Researcher: The surface this nanobody covers combines helix, strand and loop residues of a bacterial protein containing a HicB-like antitoxin domain.

Target sequence: MSDQFSYPVKLTKQKEGGYLVQFPDLAEAITQGENLEDALNEAMDCLEEAIAHRMAKKLDIPMPSQRKRCKYITLSTTFAVKTALYLAMREKKLNNTSLARKLGCNEKEIRRLLDPHYNSKLPRIEEALNKLGKKLEVHVVSF

Starting nanobody: EVQLVESGGGVVQPGGSLRLSCVASRILIEGLFIAWYRQTPGNQRDWLATISFFGSTAYADSVKGRFTVSRDNAKNTVYLQMNSLRPEDTALYYCRDLLKDYWGQGTLVTVSS

Co-folded model of the target and the binder:
């Protein structure tokens, strides 16, 4: 089963060196790196920028596709849990006001929980997910 | 129906500068992911630069340091400032709404002695 937070990335070597970075699942996630290492770092940043934009605009976030012979870029843990909260809200068709009511807080606090650049406390994110019928499980793997 | 209209193309000598404009209609440019592409005859459209909803920018290596993308929300316009132009920059330039997959009509830039 594919990781819901790991997206396939297409790296295309350029004539003048470096790699064009594209994400088949997210057309707006495009950038370039001067070598393979730089391209993978740029890929992480542009993937997260695209996801943040979709959350800010209340847009759908497609599930990662399965693609053979692709490298995969995984969202950072903080970004992944906030994306999970966003997806859970969309599944339940809840807006920020409705979730704020369930949590006994104001809408501003919900906007902060969904802002991947705001430093939220993990227990607060877990509480929000639990109110939406979701449970976080942590798996540590070797790579 | 969203429309993007490019303008500002023309003929310029090597080393010169041009500023392209991408004006949006029927939607606010502020909330869009806009990219610039260019195309030479017989080739695919090549990505050049993107400006995100948040104002973050990214550039292809071939134009980094020479081209700058910016947004003016009051004029509902995204700009591509092109400096230190080279003959290989000669192309038809397009802006694109990356999420809706809308393209403008293109504006021609010719860099020639």
């Amino acid at each position: 089963m594919s990781d819901q937070f790991s997206y396939p990335v297409k790296l295309t070597k350029q004539k003048e060196g470096g790699y064009l970075v594209q994400f088949p699942d997210l057309a707006e996630a495009i950038t370039q790196g001067e070598n393979l290492e730089d391209a993978l770092n740029e890929a992480m940043d542009c993937l997260e920028e695209a996801i943040a934009h979709r959350m800010a605009k209340k847009l759908d976030i497609p599930m990662p596709s399965q693609r053979k012979r692709c490298k995969y870029i995984t969202l950072s843990t903080t970004f992944a849990v906030k994306t999970a909260l966003y997806l859970a809200m969309r599944e339940k068709k809840l807006n920020n006001t409705s979730l704020a009511r369930k949590l006994g807080c104001n809408e501003k606090e919900i906007r902060r929980l969904l802002d991947p650049h705001y430093n939220s406390k993990l227990p607060r994110i877990e509480e929000a997910l639990n109110k939406l019928g979701k449970k976080l499980e942590v798996h540590v793997v070797s790579f | 129906e969203v429309q993007l209209v490019e303008s500002g193309g023309g003929v310029v000598q090597p080393g010169g500068s041009l500023r392209l404009s991408c004006v949006a209609s029927r939607i606010l440019i502020e909330g869009l992911f806009i990219a610039w592409y260019r195309q030479t005859p017989g080739n695919q459209r090549d990505w050049l630069a993107t400006i995100s909803f948040f104002g973050s920018t990214a550039y292809a290596d071939s134009v980094k340091g020479r081209f700058t993308v910016s947004r003016d929300n009051a004029k509902n316009t995204v700009y591509l400032q092109m400096n230190s132009l080279r003959p290989e920059d000669t192309a038809l330039y397009y802006c694109r709404d990356l999420l809706k997959d809308y393209w403008g009509q293109g504006t021609l830039v010719t860099v020639s002695s």

How do they meet?

Modeller: Every structure and outcome here is a computed prediction, with nothing measured experimentally. Numbering runs sequentially along each chain, without an antibody scheme. The binder's F33, L98 and L99 gather around target E28, while its CDR2 lies along the helix bearing target E49 and H53. Framework W47 covers target L20, I30, T31 and Q32.

Researcher: What happens with the binder substitutions A58N in CDR2 and L98Y in CDR3?

Modeller: This step ranks worse. A58 only grazes target I30 and T31, whereas N58 hydrogen-bonds to the target's Q32 backbone and D38 and touches its E42. Position 98 leaves target E28 to bond with Q32. The binder sits differently, and the new bonds apparently do not compensate. The start remains the baseline, the design each step builds on.

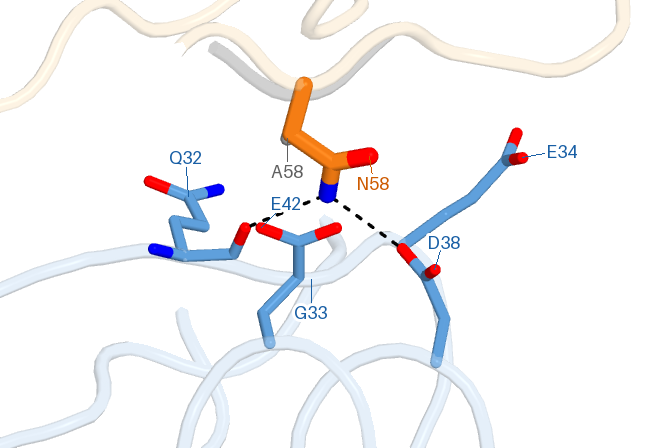
A58N beside target Q32, D38 and E42, with the old binder laid onto the new pose, the old side chain gray, the new orange and target residues blue. Each close-up shows one of several predicted models, with close polar atoms joined by dashes; some don't hold up in repeat predictions, and the text doesn't count them.

Researcher: And F33Y in CDR1 with K100H in CDR3?

Modeller: The pair ranks better and becomes the baseline. Tyrosine keeps phenylalanine's contacts with target E28 and H53, adding a hydroxyl that may suit these polar neighbours. Position 100 has no lasting contact either way, and binder S52 loses its packing against target E49. The contacts do not explain the gain.

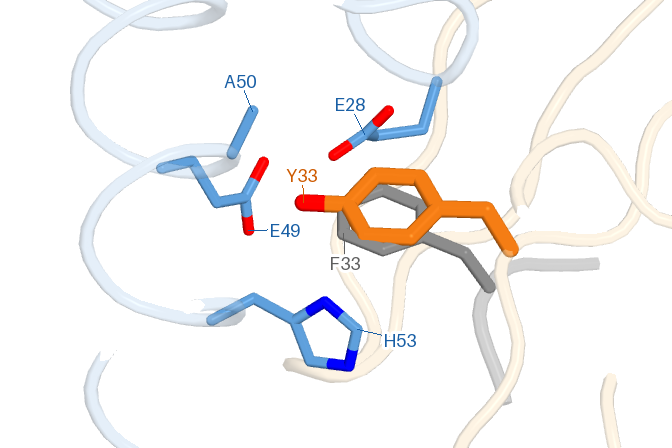
F33Y among target E28, E49, A50 and H53.

Researcher: What about G31Y in CDR1 with L99F in CDR3?

Modeller: They are predicted to weaken binding. Position 31 trades a faint touch on target H53 for one on K57. F99 keeps leucine's contact with target E28 but exchanges H53 for R54 and L59. Either added ring could be responsible, and neither is kept.

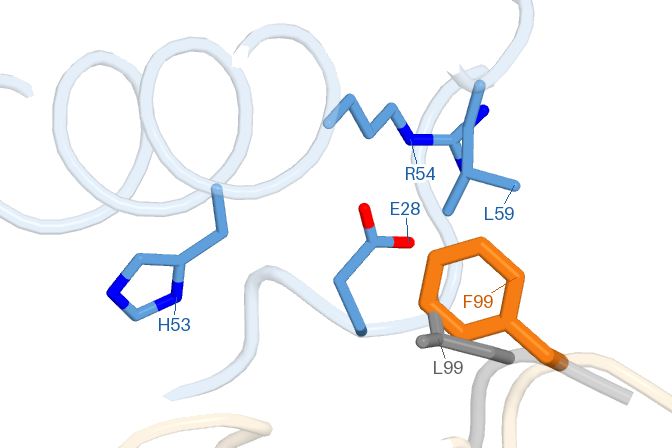
L99F with target E28, H53, R54 and L59.

Researcher: How does Y33W fare with F53Q in CDR2?

Modeller: It ranks far worse, and the binder cannot be placed reliably. In the baseline, Y33 rests against target E28 and H53, and F53 against target H53 and K57. Tryptophan may be too bulky, or glutamine too polar to replace that packing.

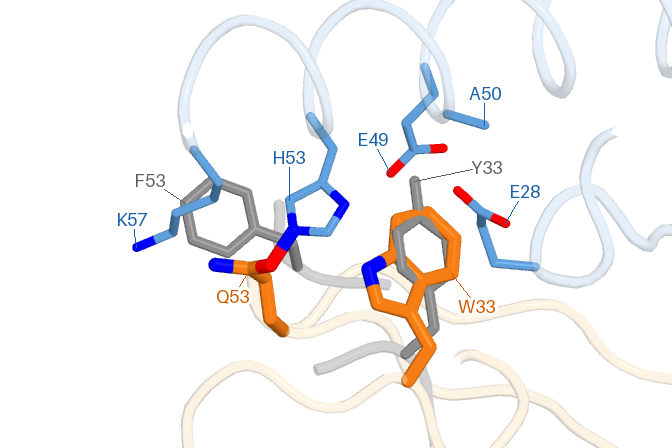
Y33W and F53Q near target E28, H53 and K57.

Researcher: What do Y33E and L99D do?

Modeller: Predicted binding weakens greatly, with no dependable pose. Both original side chains touch target E28 and H53, so two acids here would plausibly repel the target's glutamate while giving up packing surface.

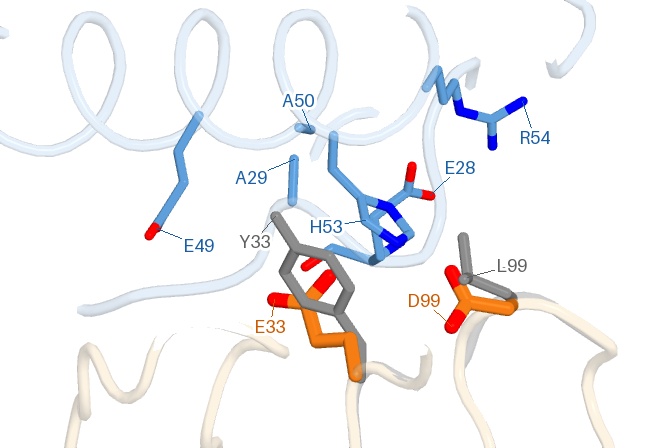
Y33E and L99D laid onto the earlier pose, near target E28, E49 and H53.

Researcher: And F53P with F54K, both in CDR2?

Modeller: That ranks far worse, leaving the binder's placement uncertain. It removes the rings that together cover target E49, A52, H53 and K57, and proline may also distort the loop.

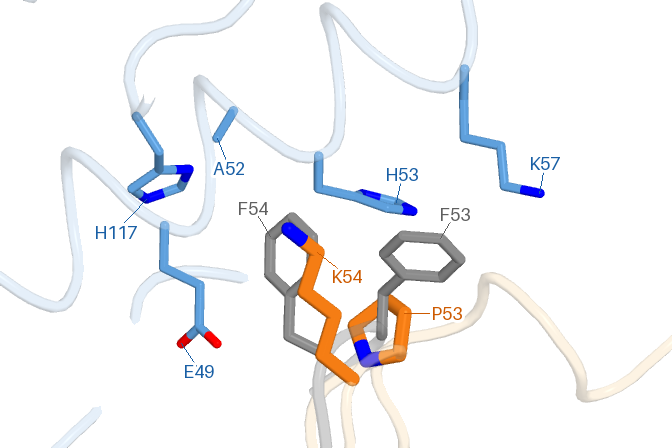
F53P and F54K laid onto the earlier pose, near target E49, A52, H53 and K57.

Researcher: What about G31K and Y33E in CDR1?

Modeller: These are predicted to weaken binding sharply, and no credible complex emerges. G31 only brushes target H53, so I suspect the larger cost is replacing Y33's ring with an acid beside target E28, though the lysine could contribute.

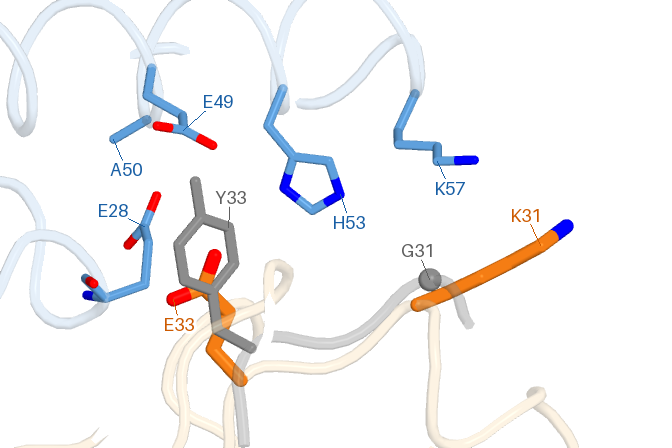
G31K and Y33E near target E28, H53 and K57.

Researcher: How do F53W and Y59L in CDR2 compare?

Modeller: They rank worse, and the pose shifts. Tryptophan keeps phenylalanine's contact with target H53 but loses K57, while leucine loses Y59's light touch on target Q32. The larger ring seems to offer no better fit against the helix.

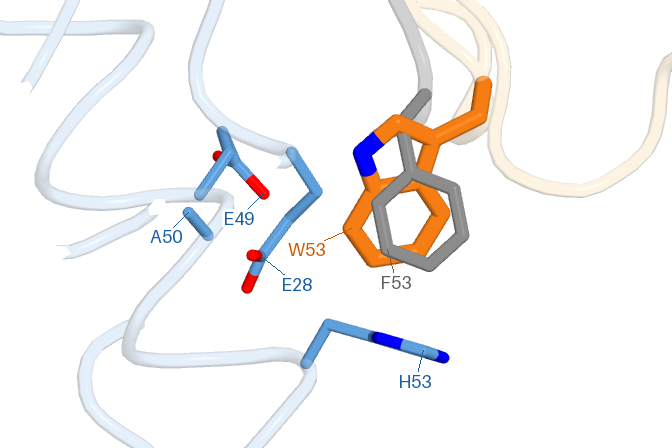
F53W near target E28, E49 and H53, with the old binder laid onto the new pose.

Researcher: What follows from Y33N with L98T?

Modeller: The design ranks far worse and has no trustworthy pose. Y33 and L98 both lean on target E28, and shorter polar side chains probably cannot cover it as well.

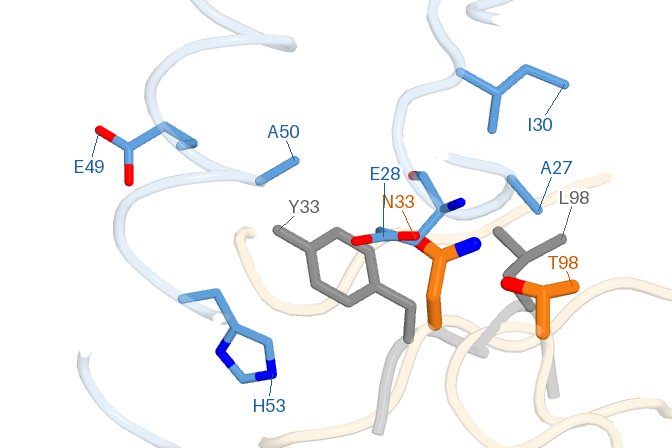
Y33N and L98T around target A27, E28, I30 and H53.

Researcher: And S56W in CDR2 with L99N?

Modeller: Binding is predicted to weaken greatly. S56 hydrogen-bonds to target E49 and L99 lies against target E28 and H53, but their replacements cannot be located confidently. Losing the hydroxyl, adding bulk or removing leucine's hydrophobic surface could each matter.

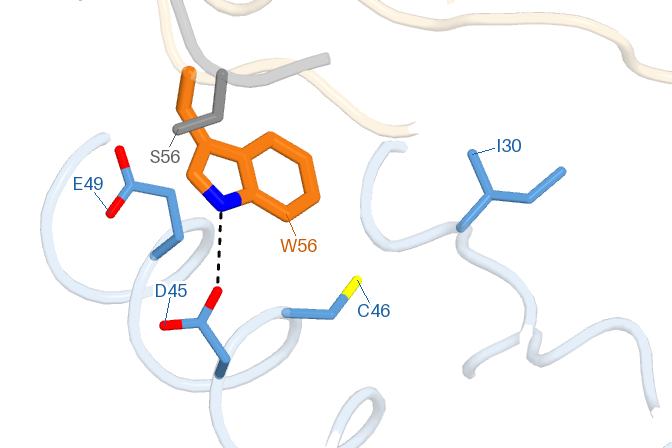
S56W beside target I30, D45, C46 and E49.

Researcher: What about S52N and F53I in CDR2?

Modeller: This step ranks better, and both substitutions join the baseline. N52 lacks serine's hydrogen bond to target E49, and I53 keeps target H53 but drops K57. The binder shifts, gaining hydrogen bonds from its Y59 backbone to target Q14 and from its D61 to the target's K15 backbone. D61 also meets target Q14. Meanwhile, binder W47, F54 and S56 lose contacts with target T31, H53 and E49, respectively. The new hold around target Q14 may outweigh those losses.

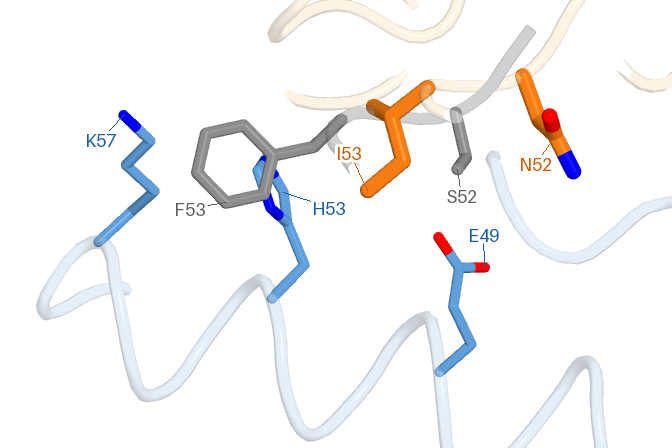
S52N and F53I with target E49, H53 and K57.

Researcher: How do Y33N and L98T fare on this baseline?

Modeller: Again they rank far worse, without a reliable placement. Here Y33 contacts target E28 and H53, and L98 target A27 and E28, so the shifted binder seems still to depend on this patch.

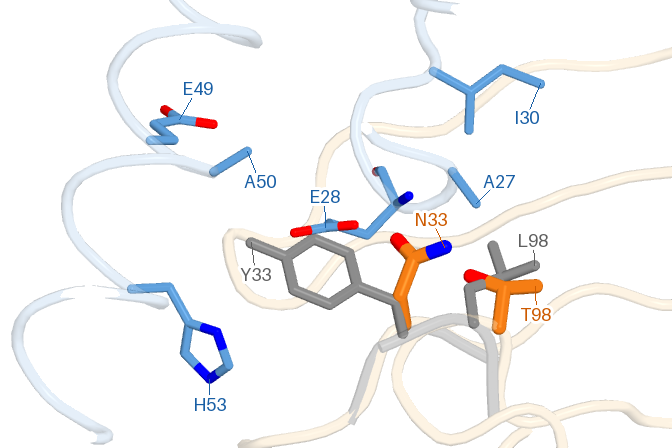
Y33N and L98T near target A27, E28 and H53.

Researcher: And Y33K with I53Y?

Modeller: A large weakening of binding is predicted, and the pose is unresolved. Both outgoing residues touch target H53. Lysine might seem a match for target E28, but it lacks Y33's flat ring, and tyrosine may fit poorly in isoleucine's place.

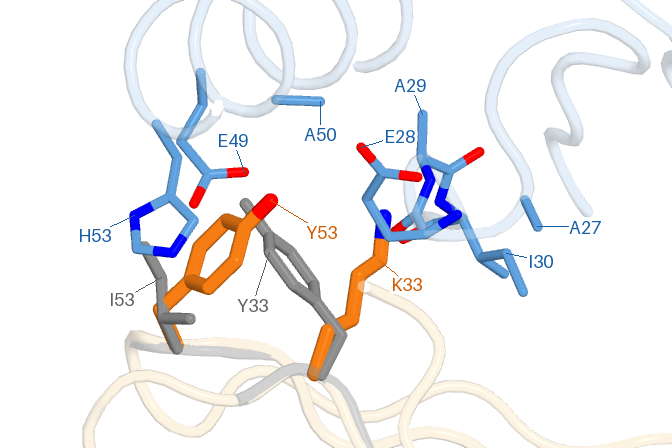
Y33K and I53Y laid onto the earlier pose, near target E28, E49 and H53.

Researcher: What does Y33N do alongside A58G?

Modeller: The combination ranks far worse. The binder adopts another pose, where N33 merely skims target E28 and I30 instead of packing against E28 and H53. Glycine loses alanine's slight contacts with target L20, I30 and Q32. Both substitutions remove surface that may help seat the binder.

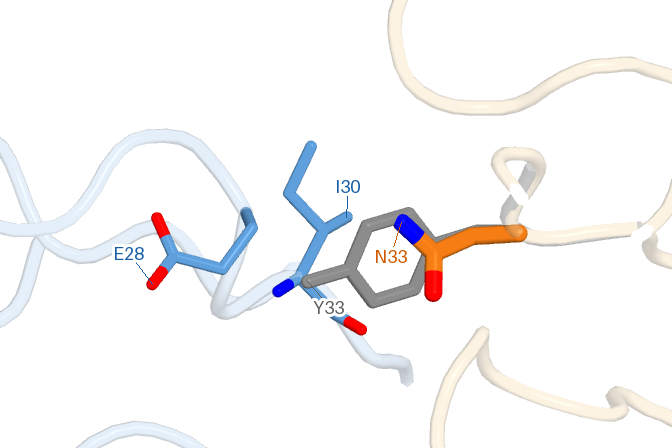
Y33N beside target E28 and I30, with the old binder laid onto the new pose.

Researcher: What about L98M and L99W?

Modeller: They are predicted to weaken binding severely, with no convincing arrangement. Baseline L98 meets target A27 and E28, and L99 now meets target E28, R54 and L59. Both replacements are hydrophobic, which suggests that shape matters too.

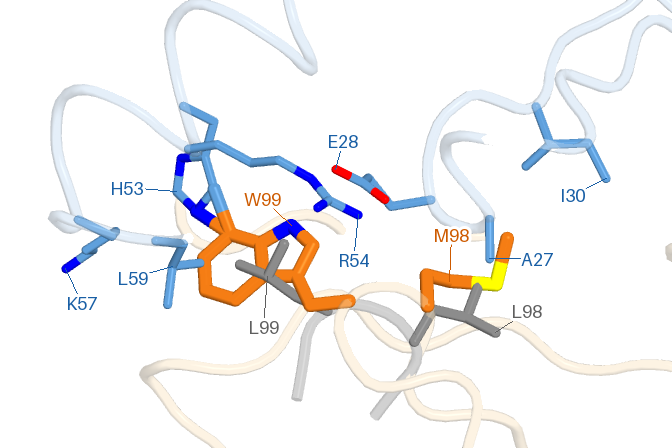
L98M and L99W among target A27, E28, R54 and L59.

Researcher: And L28P in CDR1 with F54Q?

Modeller: These are predicted to strengthen binding and are carried forward. Binder position 28 makes no stable contact before or after. Q54 rests against target E49 as phenylalanine does, while binder T50 loses target I30. Glutamine may suit the acidic neighbour, or proline may steady CDR1, but the contacts cannot say.

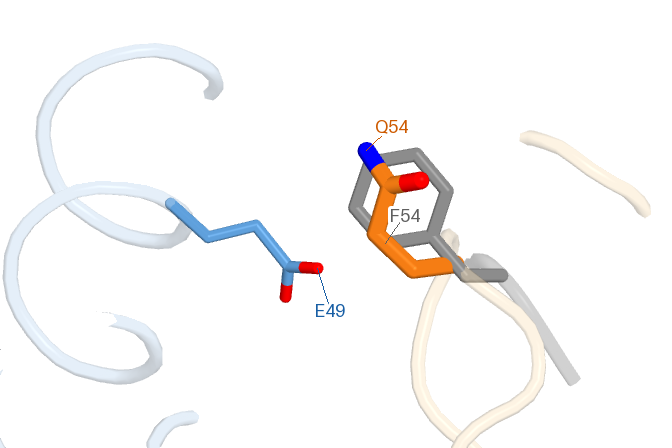
F54Q beside target E49.

Researcher: How do Y59E and L98F fare?

Modeller: They rank worse, so the baseline stands. E59 keeps the backbone hydrogen bond to target Q14 and still bonds to target Q32, though no longer through its own backbone. F98 extends from target E28 to A27 and I30. Binder Y33 and N52 also gain packing against target E49, and binder T50 against target I30. These added contacts leave the decline unexplained.

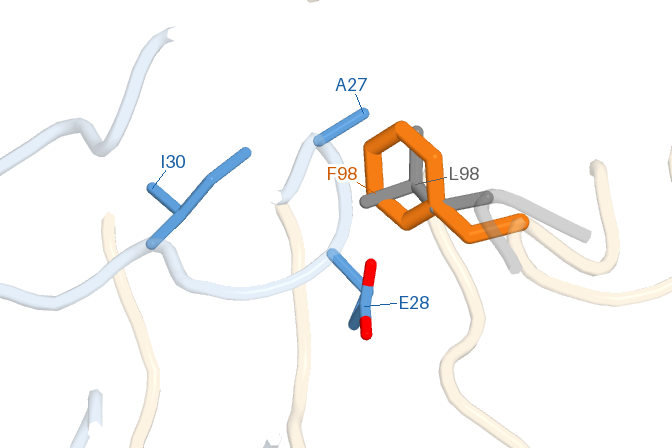
L98F with target A27, E28 and I30.

Researcher: Which design is best overall?

Modeller: The one carrying L28P, F33Y, S52N, F53I, F54Q and K100H. It ranks far better than the start and has a confidently predicted interface.

Final sequence: EVQLVESGGGVVQPGGSLRLSCVASRIPIEGLYIAWYRQTPGNQRDWLATINIQGSTAYADSVKGRFTVSRDNAKNTVYLQMNSLRPEDTALYYCRDLLHDYWGQGTLVTVSS

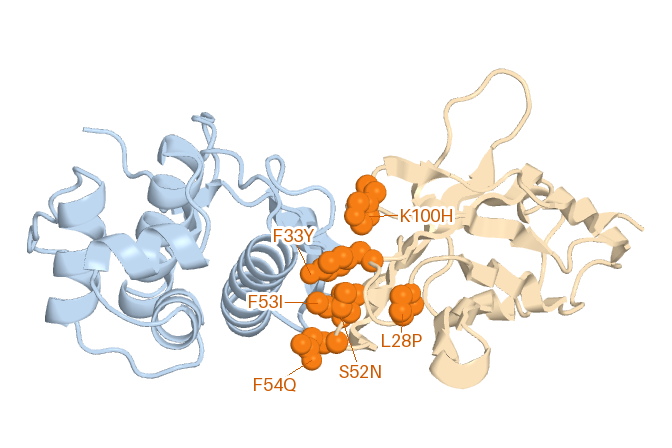
The final complex, with the target pale blue, the binder pale orange and side chains that differ from the start as orange spheres.

Researcher: What does this target want from a binder?

Modeller: The predictions favor tyrosine at binder position 33, against target E28 and H53, with leucines at 98 and 99 covering that same glutamate. Along the helix, they favor binder I53 against target E49 and H53, flanked by polar N52 and Q54. In the final model, N52 does hydrogen-bond to target E49, and the G31 backbone to target H53.

Across the strands, binder W47 supplies hydrophobic cover for target L20 and I30, and the small A58 sits against target T31 and Q32. Hydrogen bonds link the binder's Y59 backbone to target Q14 and Q32, its D61 to the target's K15 backbone, and its K64 to target Q14.

Because the substitutions come in pairs, single-position lessons are inferences. Still, the predictions favor avoiding charged residues, asparagine or tryptophan at binder position 33, avoiding proline, glutamine or rings larger than phenylalanine at 53, and leaving both CDR3 leucines in place.